Scientist: The target is a DUF433 domain-containing protein, and the site spans helices and loops rich in charged residues. The binder is an antibody Fv, numbered sequentially along each chain.

Target: MDTSIEKQHVVKTPSTCGGKARIAGHRIRVQDIVLWNEEGRSPEEIVGEFPQLSLADVHAALAYYFDHRDEIDAEIRADAEL

Starting design: VH: QVQLQESGPGLVKPSETLSLTCTVSGFSVSDYAWHWVRQAPGKGLEWLGVIYIRGRVRYNTPFTSRLTISVDTSKNQFSLKLSSVTAADTAVYYCARNADGSLDHWGQGTLVTVSS VL: EIVLTQSPDFQSVTPKEKVTITCRASQSVNNLLHWYQQKPDQSPKLLIKHADELESGIPSRFSGSGSGTDFTLTINSLEAEDAATYYCQQIRSLPRTFGQGTKLEIK

Predicted complex (target, then binder):
Amino acid sequence: MDTSIEKQHVVKTPSTCGGKARIAGHRIRVQDIVLWNEEGRSPEEIVGEFPQLSLADVHAALAYYFDHRDEIDAEIRADAEL
Amino acid sequence: QVQLQESGPGLVKPSETLSLTCTVSGFSVSDYAWHWVRQAPGKGLEWLGVIYIRGRVRYNTPFTSRLTISVDTSKNQFSLKLSSVTAADTAVYYCARNADGSLDHWGQGTLVTVSS
Amino acid sequence: EIVLTQSPDFQSVTPKEKVTITCRASQSVNNLLHWYQQKPDQSPKLLIKHADELESGIPSRFSGSGSGTDFTLTINSLEAEDAATYYCQQIRSLPRTFGQGTKLEIK
């Protein structure tokens, strides 16, 4: 059985950001980071713009996205509906 | 101390190209994303576009065919070119630094008048 | 594109009063909304970032609140130098967009 040694960067909290996947300790959602990266910002650029985030936070959000594309893509579409 | 200063001609003829340069001091132009924002006399702020650290640009929809934003790292400057101008392009043009997702430093602005 | 509608467009205000300006987004922007102040003949100045985070050097009489589609800028005890036009800006999606502005003038 594998033992995890990585810090938990992505969390869901029912009362925070509507329970959506977000960076632990921040009100920045996985979908926000995904959108910014798709707009052409690199992880280093995102951290340079949002210094409260670490490179590890940004990379973890992108990794979460690639493992949960349907979830995050649906969240992005839902925000567009109001 | 961070300073941004717009420079360029204050008068441009219709159909010609408006060209502005923003000179940055106190930070490397290579370390941030940079924006252009304009304001027609008596009107609100209009976002024109951004250039990201690795040189990718994104423009506001009405400007996609006319606007070019570029960086000159050797001079610590970034620039705006807007082709085929009309009187509607008369405005104060601001350059701004993107930090923390916000525009935390702005140039003083330069008025560009489009007139024959 | 995300349209931001501010209310009111204009307000005549008296010093020491509490002033409230609203910004409504056409779709959810989470907390990715900033407020700027522009005094006459000056460049815009960042006041509030991420809906409620006061920028360094900005007086504590300014505060922001809201998330999603409805946002508020509050000036708790207005000073004469606060006569300016105030703009909200969303950064959730490109193109980045500004509200139309709210002009405050001293009575």
């Amino acid at each position: 059985m594998d033992t995890s040694i990585e810090k938990q960067h992505v969390v869901k909290t029912p009362s925070t950001c509507g329970g959506k996947a977000r960076i632990a300790g921040h009100r920045i959602r996985v979908q926000d980071i995904v959108l910014w990266n798709e707009e052409g910002r690199s992880p280093e650029e995102i951290v340079g713009e949002f210094p409260q985030l670490s490179l590890a936070d940004v990379h973890a959000a992108l990794a979460y996205y690639f493992d949960h594309r349907d979830e995050i893509d649906a969240e992005i579409r839902a925000d567009a509906e109001l | 101390q961070v300073q941004l200063q717009e420079s360029g001609p204050g008068l441009v003829k219709p159909s010609e190209t408006l060209s502005l340069t923003c000179t940055v001091s106190g930070f490397s132009v290579s370390d941030y994303a940079w924006h252009w924002v304009r304001q027609a006399p008596g009107k609100g702020l209009e976002w024109l576009g951004v250039i990201y650290i690795r040189g990718r640009v994104r423009y506001n929809t009405p400007f996609t065919s006319r606007l070019t934003i570029s960086v000159d790292t050797s001079k610590n400057q970034f620039s705006l070119k807007l082709s085929s101008v009309t009187a509607a392009d008369t405005a104060v043009y601001y350059c701004a630094r993107n930090a923390d997702g916000s525009l935390d430093h702005w140039g003083q602005g330069t008025l560009v008048t489009v007139s024959s | 594109e995300i349209v931001l509608t501010q209310s009111p467009d204009f307000q005549s205000v008296t010093p020491k009063e509490k002033v409230t300006i609203t910004c409504r987004a056409s779709q959810s922007v989470n907390n990715l909304l900033h407020w700027y102040q522009q005094k006459p003949d000056q460049s815009p100045k960042l006041l509030i970032k991420h809906a409620d985070e006061l920028e360094s050097g900005i007086p504590s009489r300014f505060s922001g609140s809201g998330s999603g589609t409805d946002f508020t800028l509050t000036i708790n005890s207005l000073e004469a130098e606060d006569a300016a036009t105030y703009y909200c800006q969303q950064i959730r999606s490109l193109p980045r967009t500004f509200g139309q502005g709210t002009k405050l003038e001293i009575k």

Colleague: All structures and binding changes here are computed predictions rather than laboratory measurements. Each variant is compared with the template, the best design so far.

Scientist: Would light-chain isoleucine 91 to methionine hurt the binder's grip?

Colleague: Yes, predicted binding weakens greatly. Ile91 rests against target Phe50, and with methionine the complex cannot be modelled reliably. That ring may need a compact, branched partner.

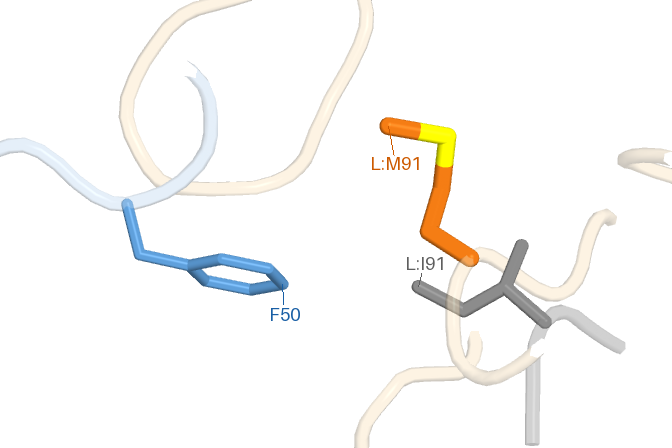
Light-chain isoleucine 91 to methionine beside target Phe50, with the old side chain gray, the new orange and the target blue. These views use one predicted model apiece and draw its polar contacts as dashes; the discussion ignores those that don't recur across predictions.

Scientist: How would you categorise light-chain leucine 94 to phenylalanine?

Colleague: Affinity-reducing, as modelled. Leu94 lies against target Glu39 and makes a backbone hydrogen bond with it. The variant has no dependable placement, perhaps because the ring fits poorly.

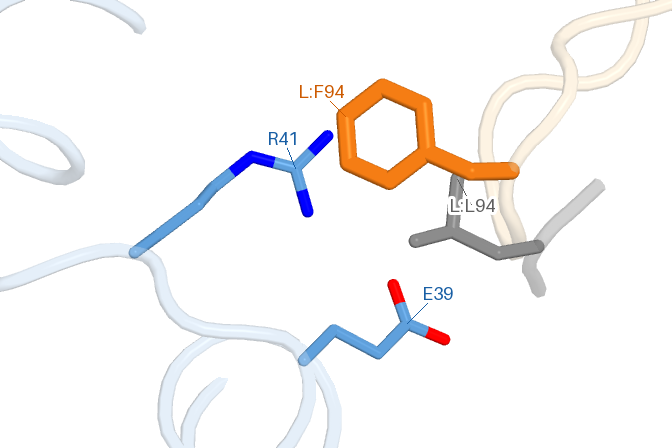
Light-chain leucine 94 to phenylalanine, with target Glu39 and Arg41.

Scientist: Hypothetically, would heavy-chain aspartate 100 to glycine make binding worse or better?

Colleague: Far worse, in the prediction. Asp100 only brushes target residues Glu49 through Gln52, so contacts hardly explain why the docking becomes uncertain. Glycine might loosen the loop.

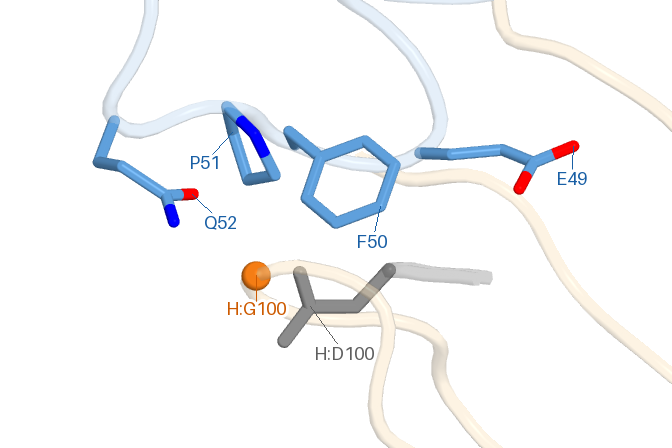
Heavy-chain aspartate 100 to glycine, with target Glu49 through Gln52.

Scientist: Does heavy-chain aspartate 100 to lysine, with heavy-chain glycine 101 to histidine, strengthen the hold?

Colleague: No, predicted binding gets much weaker. Gly101 shares a backbone-to-backbone hydrogen bond with target Glu49, and the variant finds no convincing fit. Histidine could crowd that close approach, but either mutation may be responsible.

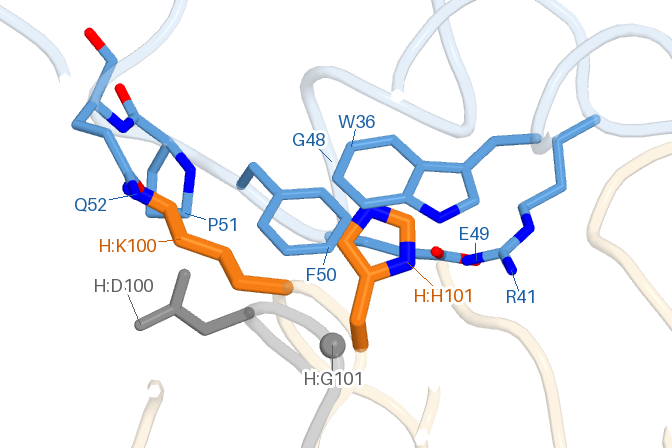
Heavy-chain aspartate 100 to lysine and glycine 101 to histidine, overlaid on the template's pose near target Glu49 and Phe50.

Scientist: Does binding survive light-chain histidine 50 to glutamate intact?

Colleague: Yes, and it is predicted to improve. His50 grazes target Arg27, Phe50 and Gln52, whereas Glu50 makes a backbone hydrogen bond with Arg27, whose positive charge plausibly suits an acid. Light-chain Arg96 also gains a salt bridge to target Glu49. This becomes the template.

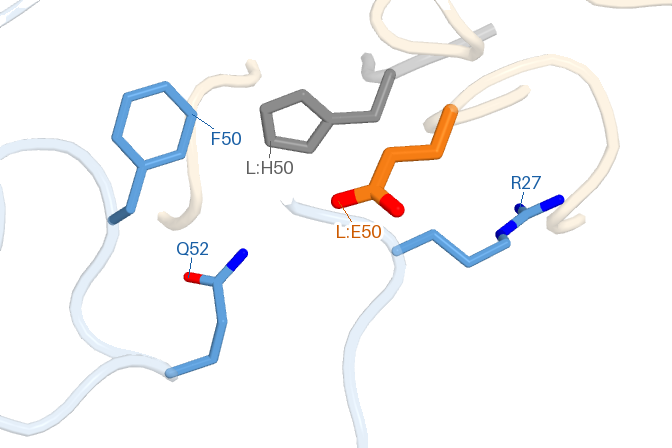
Light-chain histidine 50 to glutamate, with target Arg27, Phe50 and Gln52.

Scientist: Would light-chain glutamate 53 to glutamine, with light-chain arginine 92 to methionine, hurt the grip?

Colleague: No, the modelled grip improves, and both mutations carry forward. Arg92 forms salt bridges with target Asp32 and Asp79 but sits near positive Arg29. Met92 packs against target Asp32 and retains the Leu35 contact and backbone bond to Trp36, possibly relieving repulsion. Gln53 skims target Arg27, where Glu53 has no steady contact.

Elsewhere, heavy-chain Arg54 and Asp100 gain contacts with target Glu44 and Gln52 respectively, while losses include light-chain Ser28's backbone bond to target Asp79.

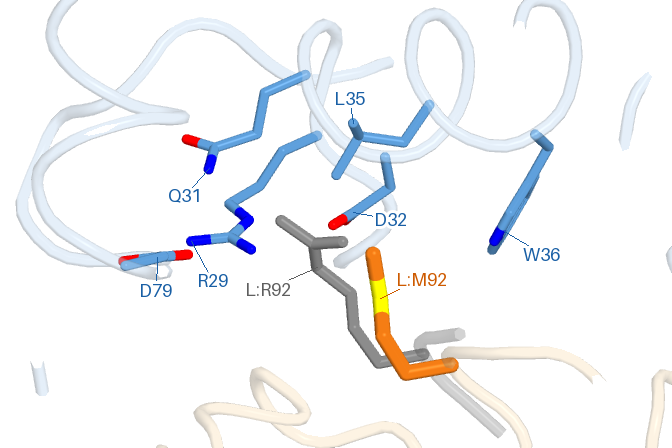
Light-chain arginine 92 to methionine, with target Arg29, Asp32, Leu35 and Trp36.

Scientist: Categorise heavy-chain arginine 54 to lysine plus heavy-chain aspartate 100 to lysine.

Colleague: Strongly affinity-reducing, by prediction. Position 54 nearly loses its contact with target Glu44, and position 100 trades its backbone hydrogen bond to target Gln52 for simple packing. Their effects cannot be separated.

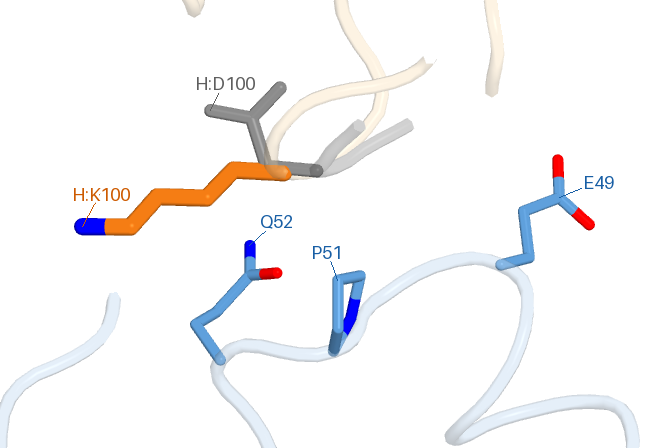
Heavy-chain aspartate 100 to lysine, with target Glu49, Pro51 and Gln52.

Scientist: Would heavy-chain tyrosine 52 to aspartate, with light-chain leucine 94 to proline, be worse or better?

Colleague: Far worse, as computed. In the template, Tyr52 lies against target Glu45 and Glu49, hydrogen bonding to the latter, and Leu94 meets target Arg41. No reliable complex emerges. Aspartate may repel the glutamates, or proline may distort its loop.

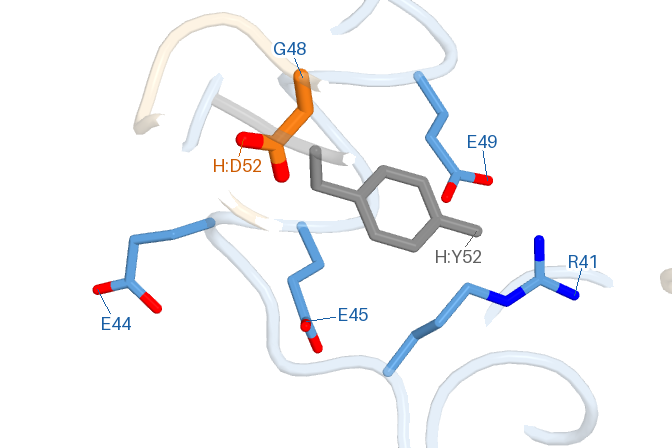
Heavy-chain tyrosine 52 to aspartate, with target Glu45 and Glu49.

Scientist: Does heavy-chain aspartate 100 to glutamine strengthen the hold?

Colleague: No, expected binding gets weaker. Gln100 touches target Gln52 without the backbone hydrogen bond, although heavy-chain Asn98 gains one to target Gly48. Aspartate's short, charged side chain may help set this loop's shape.

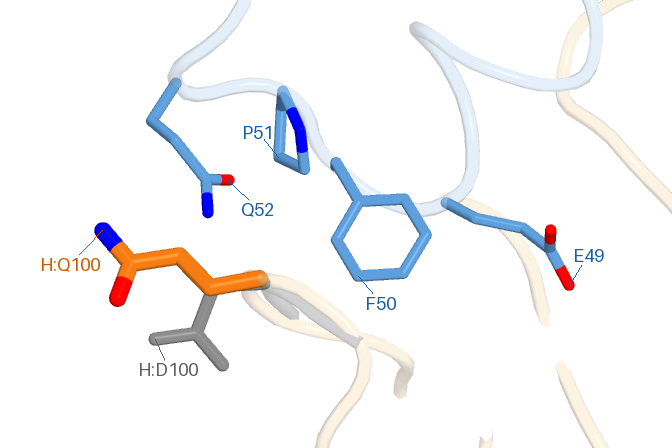
Heavy-chain aspartate 100 to glutamine, with target Glu49 through Gln52.

Scientist: Does binding survive reverting light-chain glutamine 53 to glutamate?

Colleague: Yes, predicted binding is about the same, and the template keeps Gln53. A faint contact with target Arg27 becomes a salt bridge without evident benefit. That points to Met92 as the source of the earlier paired gain.

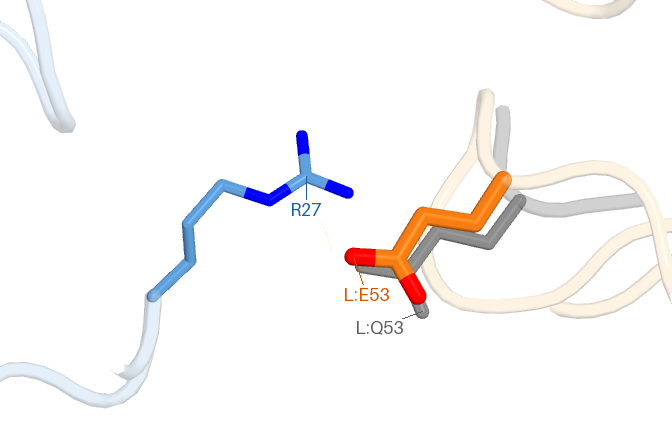
Light-chain glutamine 53 to glutamate, with target Arg27.

Scientist: Would reverting light-chain glutamate 50 to histidine hurt the grip?

Colleague: Yes, it is expected to weaken binding. The backbone hydrogen bond with target Arg27 remains, but the salt bridge Glu50 makes in this template disappears, suggesting that the charge matters.

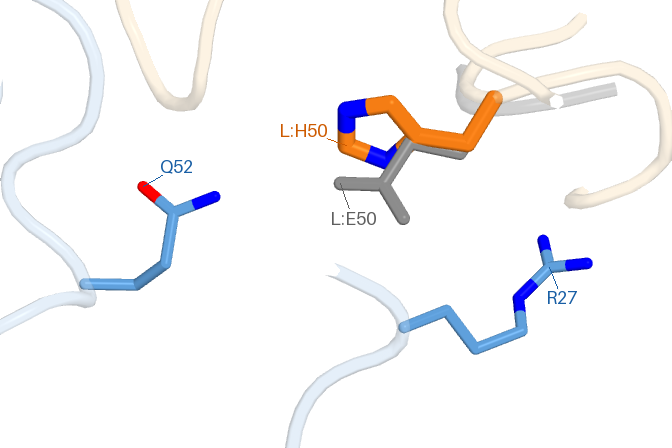
Light-chain glutamate 50 to histidine, with target Arg27 and Gln52.

Scientist: How would you categorise light-chain aspartate 52 to glutamine?

Colleague: Affinity-reducing, as predicted. Its salt bridge with target Arg27 fades to a glancing contact, and light-chain Glu50 loses both its bonds to that arginine. The two acids seem to hold it together.

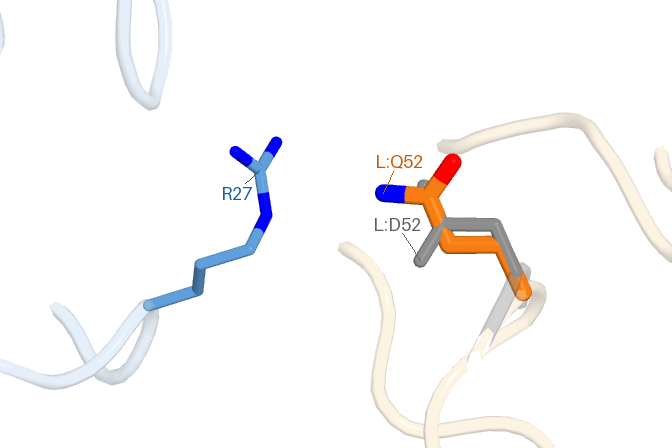
Light-chain aspartate 52 to glutamine, with target Arg27.

Scientist: Hypothetically, would heavy-chain isoleucine 53 to lysine make binding worse or better?

Colleague: Better, in the prediction, so it joins the template. Ile53 scarcely reaches target Gly48 and Lys53 has no consistent partner, so contacts don't explain the gain. Longer-range attraction to the target's glutamates is one possibility.

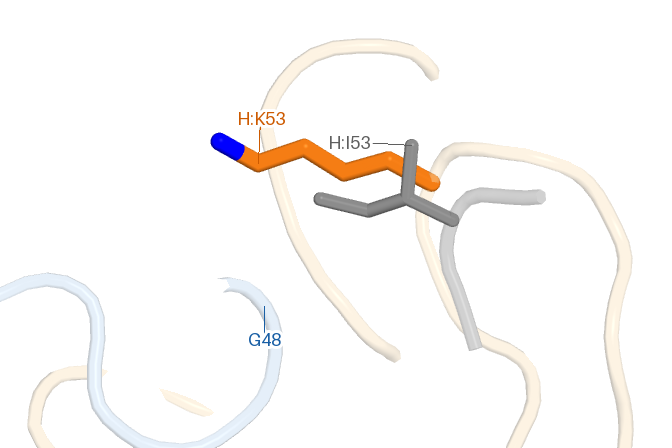
Heavy-chain isoleucine 53 to lysine, with target Gly48.

Scientist: On this template, does light-chain glutamate 50 to histidine strengthen the hold?

Colleague: No, modelled binding weakens again. As before, histidine preserves the backbone bond to target Arg27 but gives up the salt bridge.

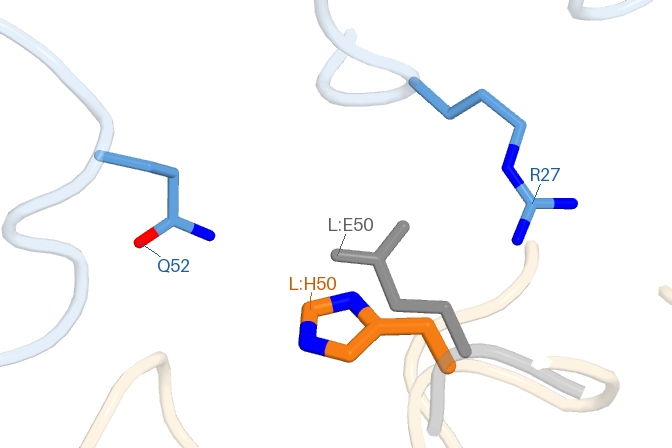
Light-chain glutamate 50 to histidine, beside target Arg27 and Gln52.

Scientist: Does binding survive light-chain asparagine 30 to lysine intact?

Colleague: No, predicted binding falls sharply. Asn30 hydrogen bonds to target Asp32 and the backbone of Arg27 while resting on Arg29. The variant cannot be placed with confidence; lysine is probably too long, or too positive beside those arginines.

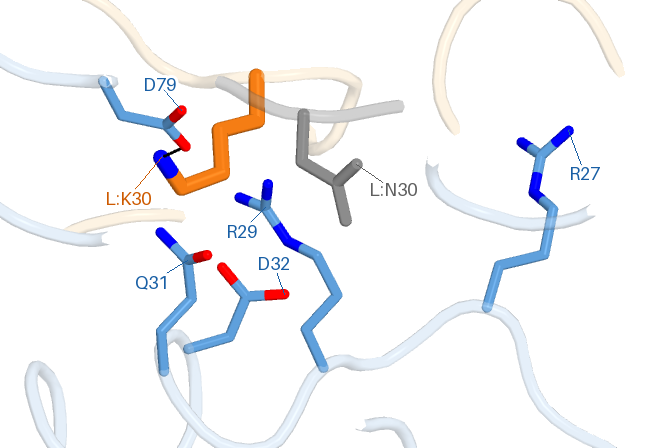
Light-chain asparagine 30 to lysine, with target Arg27, Arg29 and Asp32.

Scientist: Would heavy-chain asparagine 98 to arginine hurt the grip?

Colleague: Yes, the computed loss is large. Asn98 nestles against target Glu49 and hydrogen bonds to its backbone. Arginine leaves the docking uncertain despite its complementary charge, perhaps for lack of room.

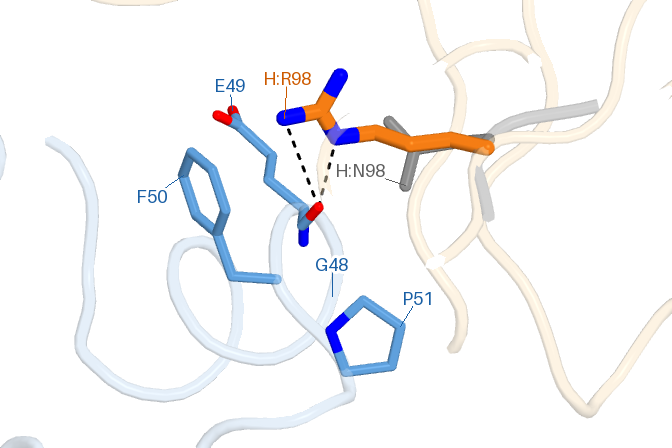
Heavy-chain asparagine 98 to arginine, with target Gly48 through Pro51.

Scientist: Categorise heavy-chain arginine 58 to asparagine plus heavy-chain aspartate 100 to asparagine.

Colleague: Strongly affinity-reducing, as modelled. Position 58 loses a salt bridge to target Glu45 and a hydrogen bond to the target's Gly40 backbone. Position 100 loses its backbone bond to target Gln52, though light-chain Glu50 gains a hydrogen bond there. Either mutation could account for the drop.

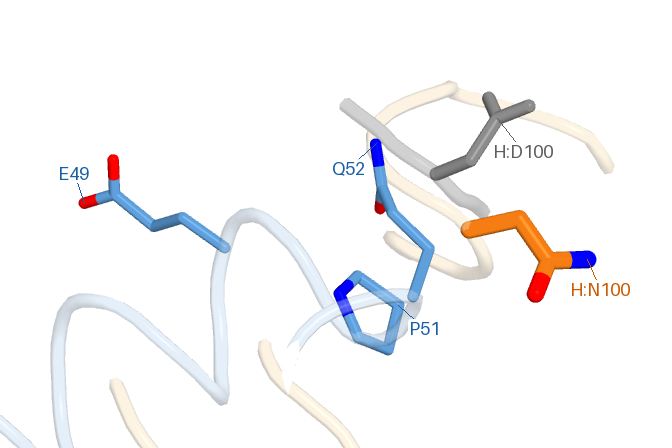
Heavy-chain aspartate 100 to asparagine, with target Glu49, Pro51 and Gln52.

Scientist: Would heavy-chain asparagine 98 to arginine, with light-chain leucine 94 to isoleucine, be worse or better?

Colleague: Far worse, by prediction. The template sets Asn98 against target Glu49 and Leu94 against target Arg41, while the variant has no trustworthy arrangement. Arg98 alone does similar damage, so isoleucine's effect is unknown.

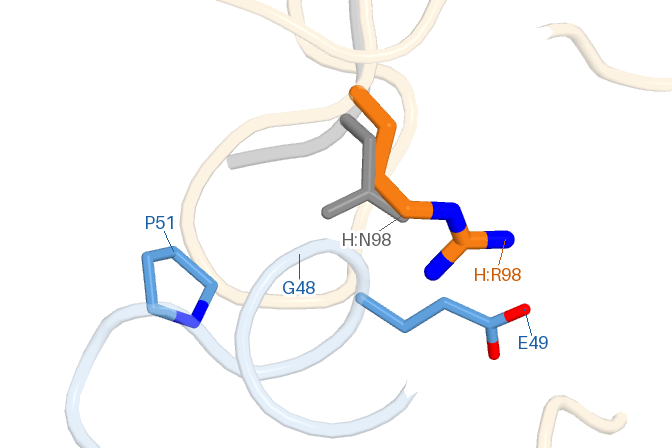
Heavy-chain asparagine 98 to arginine, with target Gly48, Glu49 and Pro51.

Scientist: Which design is best overall?

Colleague: The one carrying light-chain Glu50, Gln53 and Met92 with heavy-chain Lys53. Its interface is confidently modelled, and its predicted binding is far better than the starting design's.

Final design: VH: QVQLQESGPGLVKPSETLSLTCTVSGFSVSDYAWHWVRQAPGKGLEWLGVIYKRGRVRYNTPFTSRLTISVDTSKNQFSLKLSSVTAADTAVYYCARNADGSLDHWGQGTLVTVSS VL: EIVLTQSPDFQSVTPKEKVTITCRASQSVNNLLHWYQQKPDQSPKLLIKEADQLESGIPSRFSGSGSGTDFTLTINSLEAEDAATYYCQQIMSLPRTFGQGTKLEIK

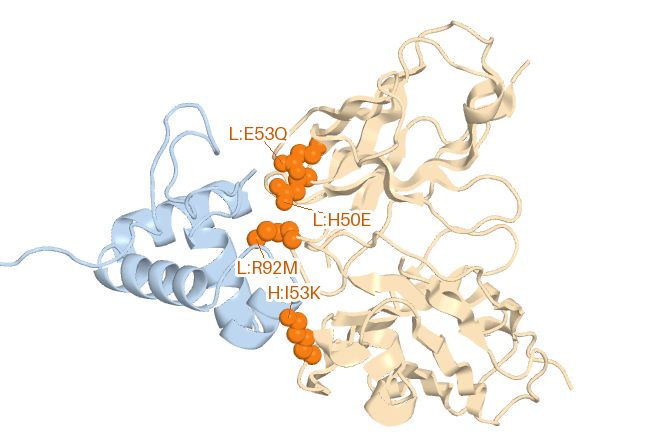
The final complex, with the target pale blue, the binder pale orange and the mutated side chains as orange spheres.

Scientist: What does this target want from a binder?

Colleague: On the light chain, the predictions favor acids at 50 and 52 around target Arg27, and a small hydrogen-bonding asparagine at 30. They also favor hydrophobic side chains: Ile91 against target Phe50, Met92 against target Leu35, and Leu94 against target Arg41.

On the heavy chain, the favored design meets target Glu44 and Glu45 with arginines at 54, 56 and 58, and has lysine nearby at 53. Heavy-chain Tyr52, Asn98 and Gly101 join light-chain Arg96 around target Glu49, while heavy-chain Asp100 bonds to target Gln52.

The predictions argue against long, positive side chains at light-chain 30 or heavy-chain 98, methionine at light-chain 91, phenylalanine at light-chain 94, and replacing heavy-chain Asp100. Matching charge appears useful only where shape and backbone hydrogen bonds are preserved.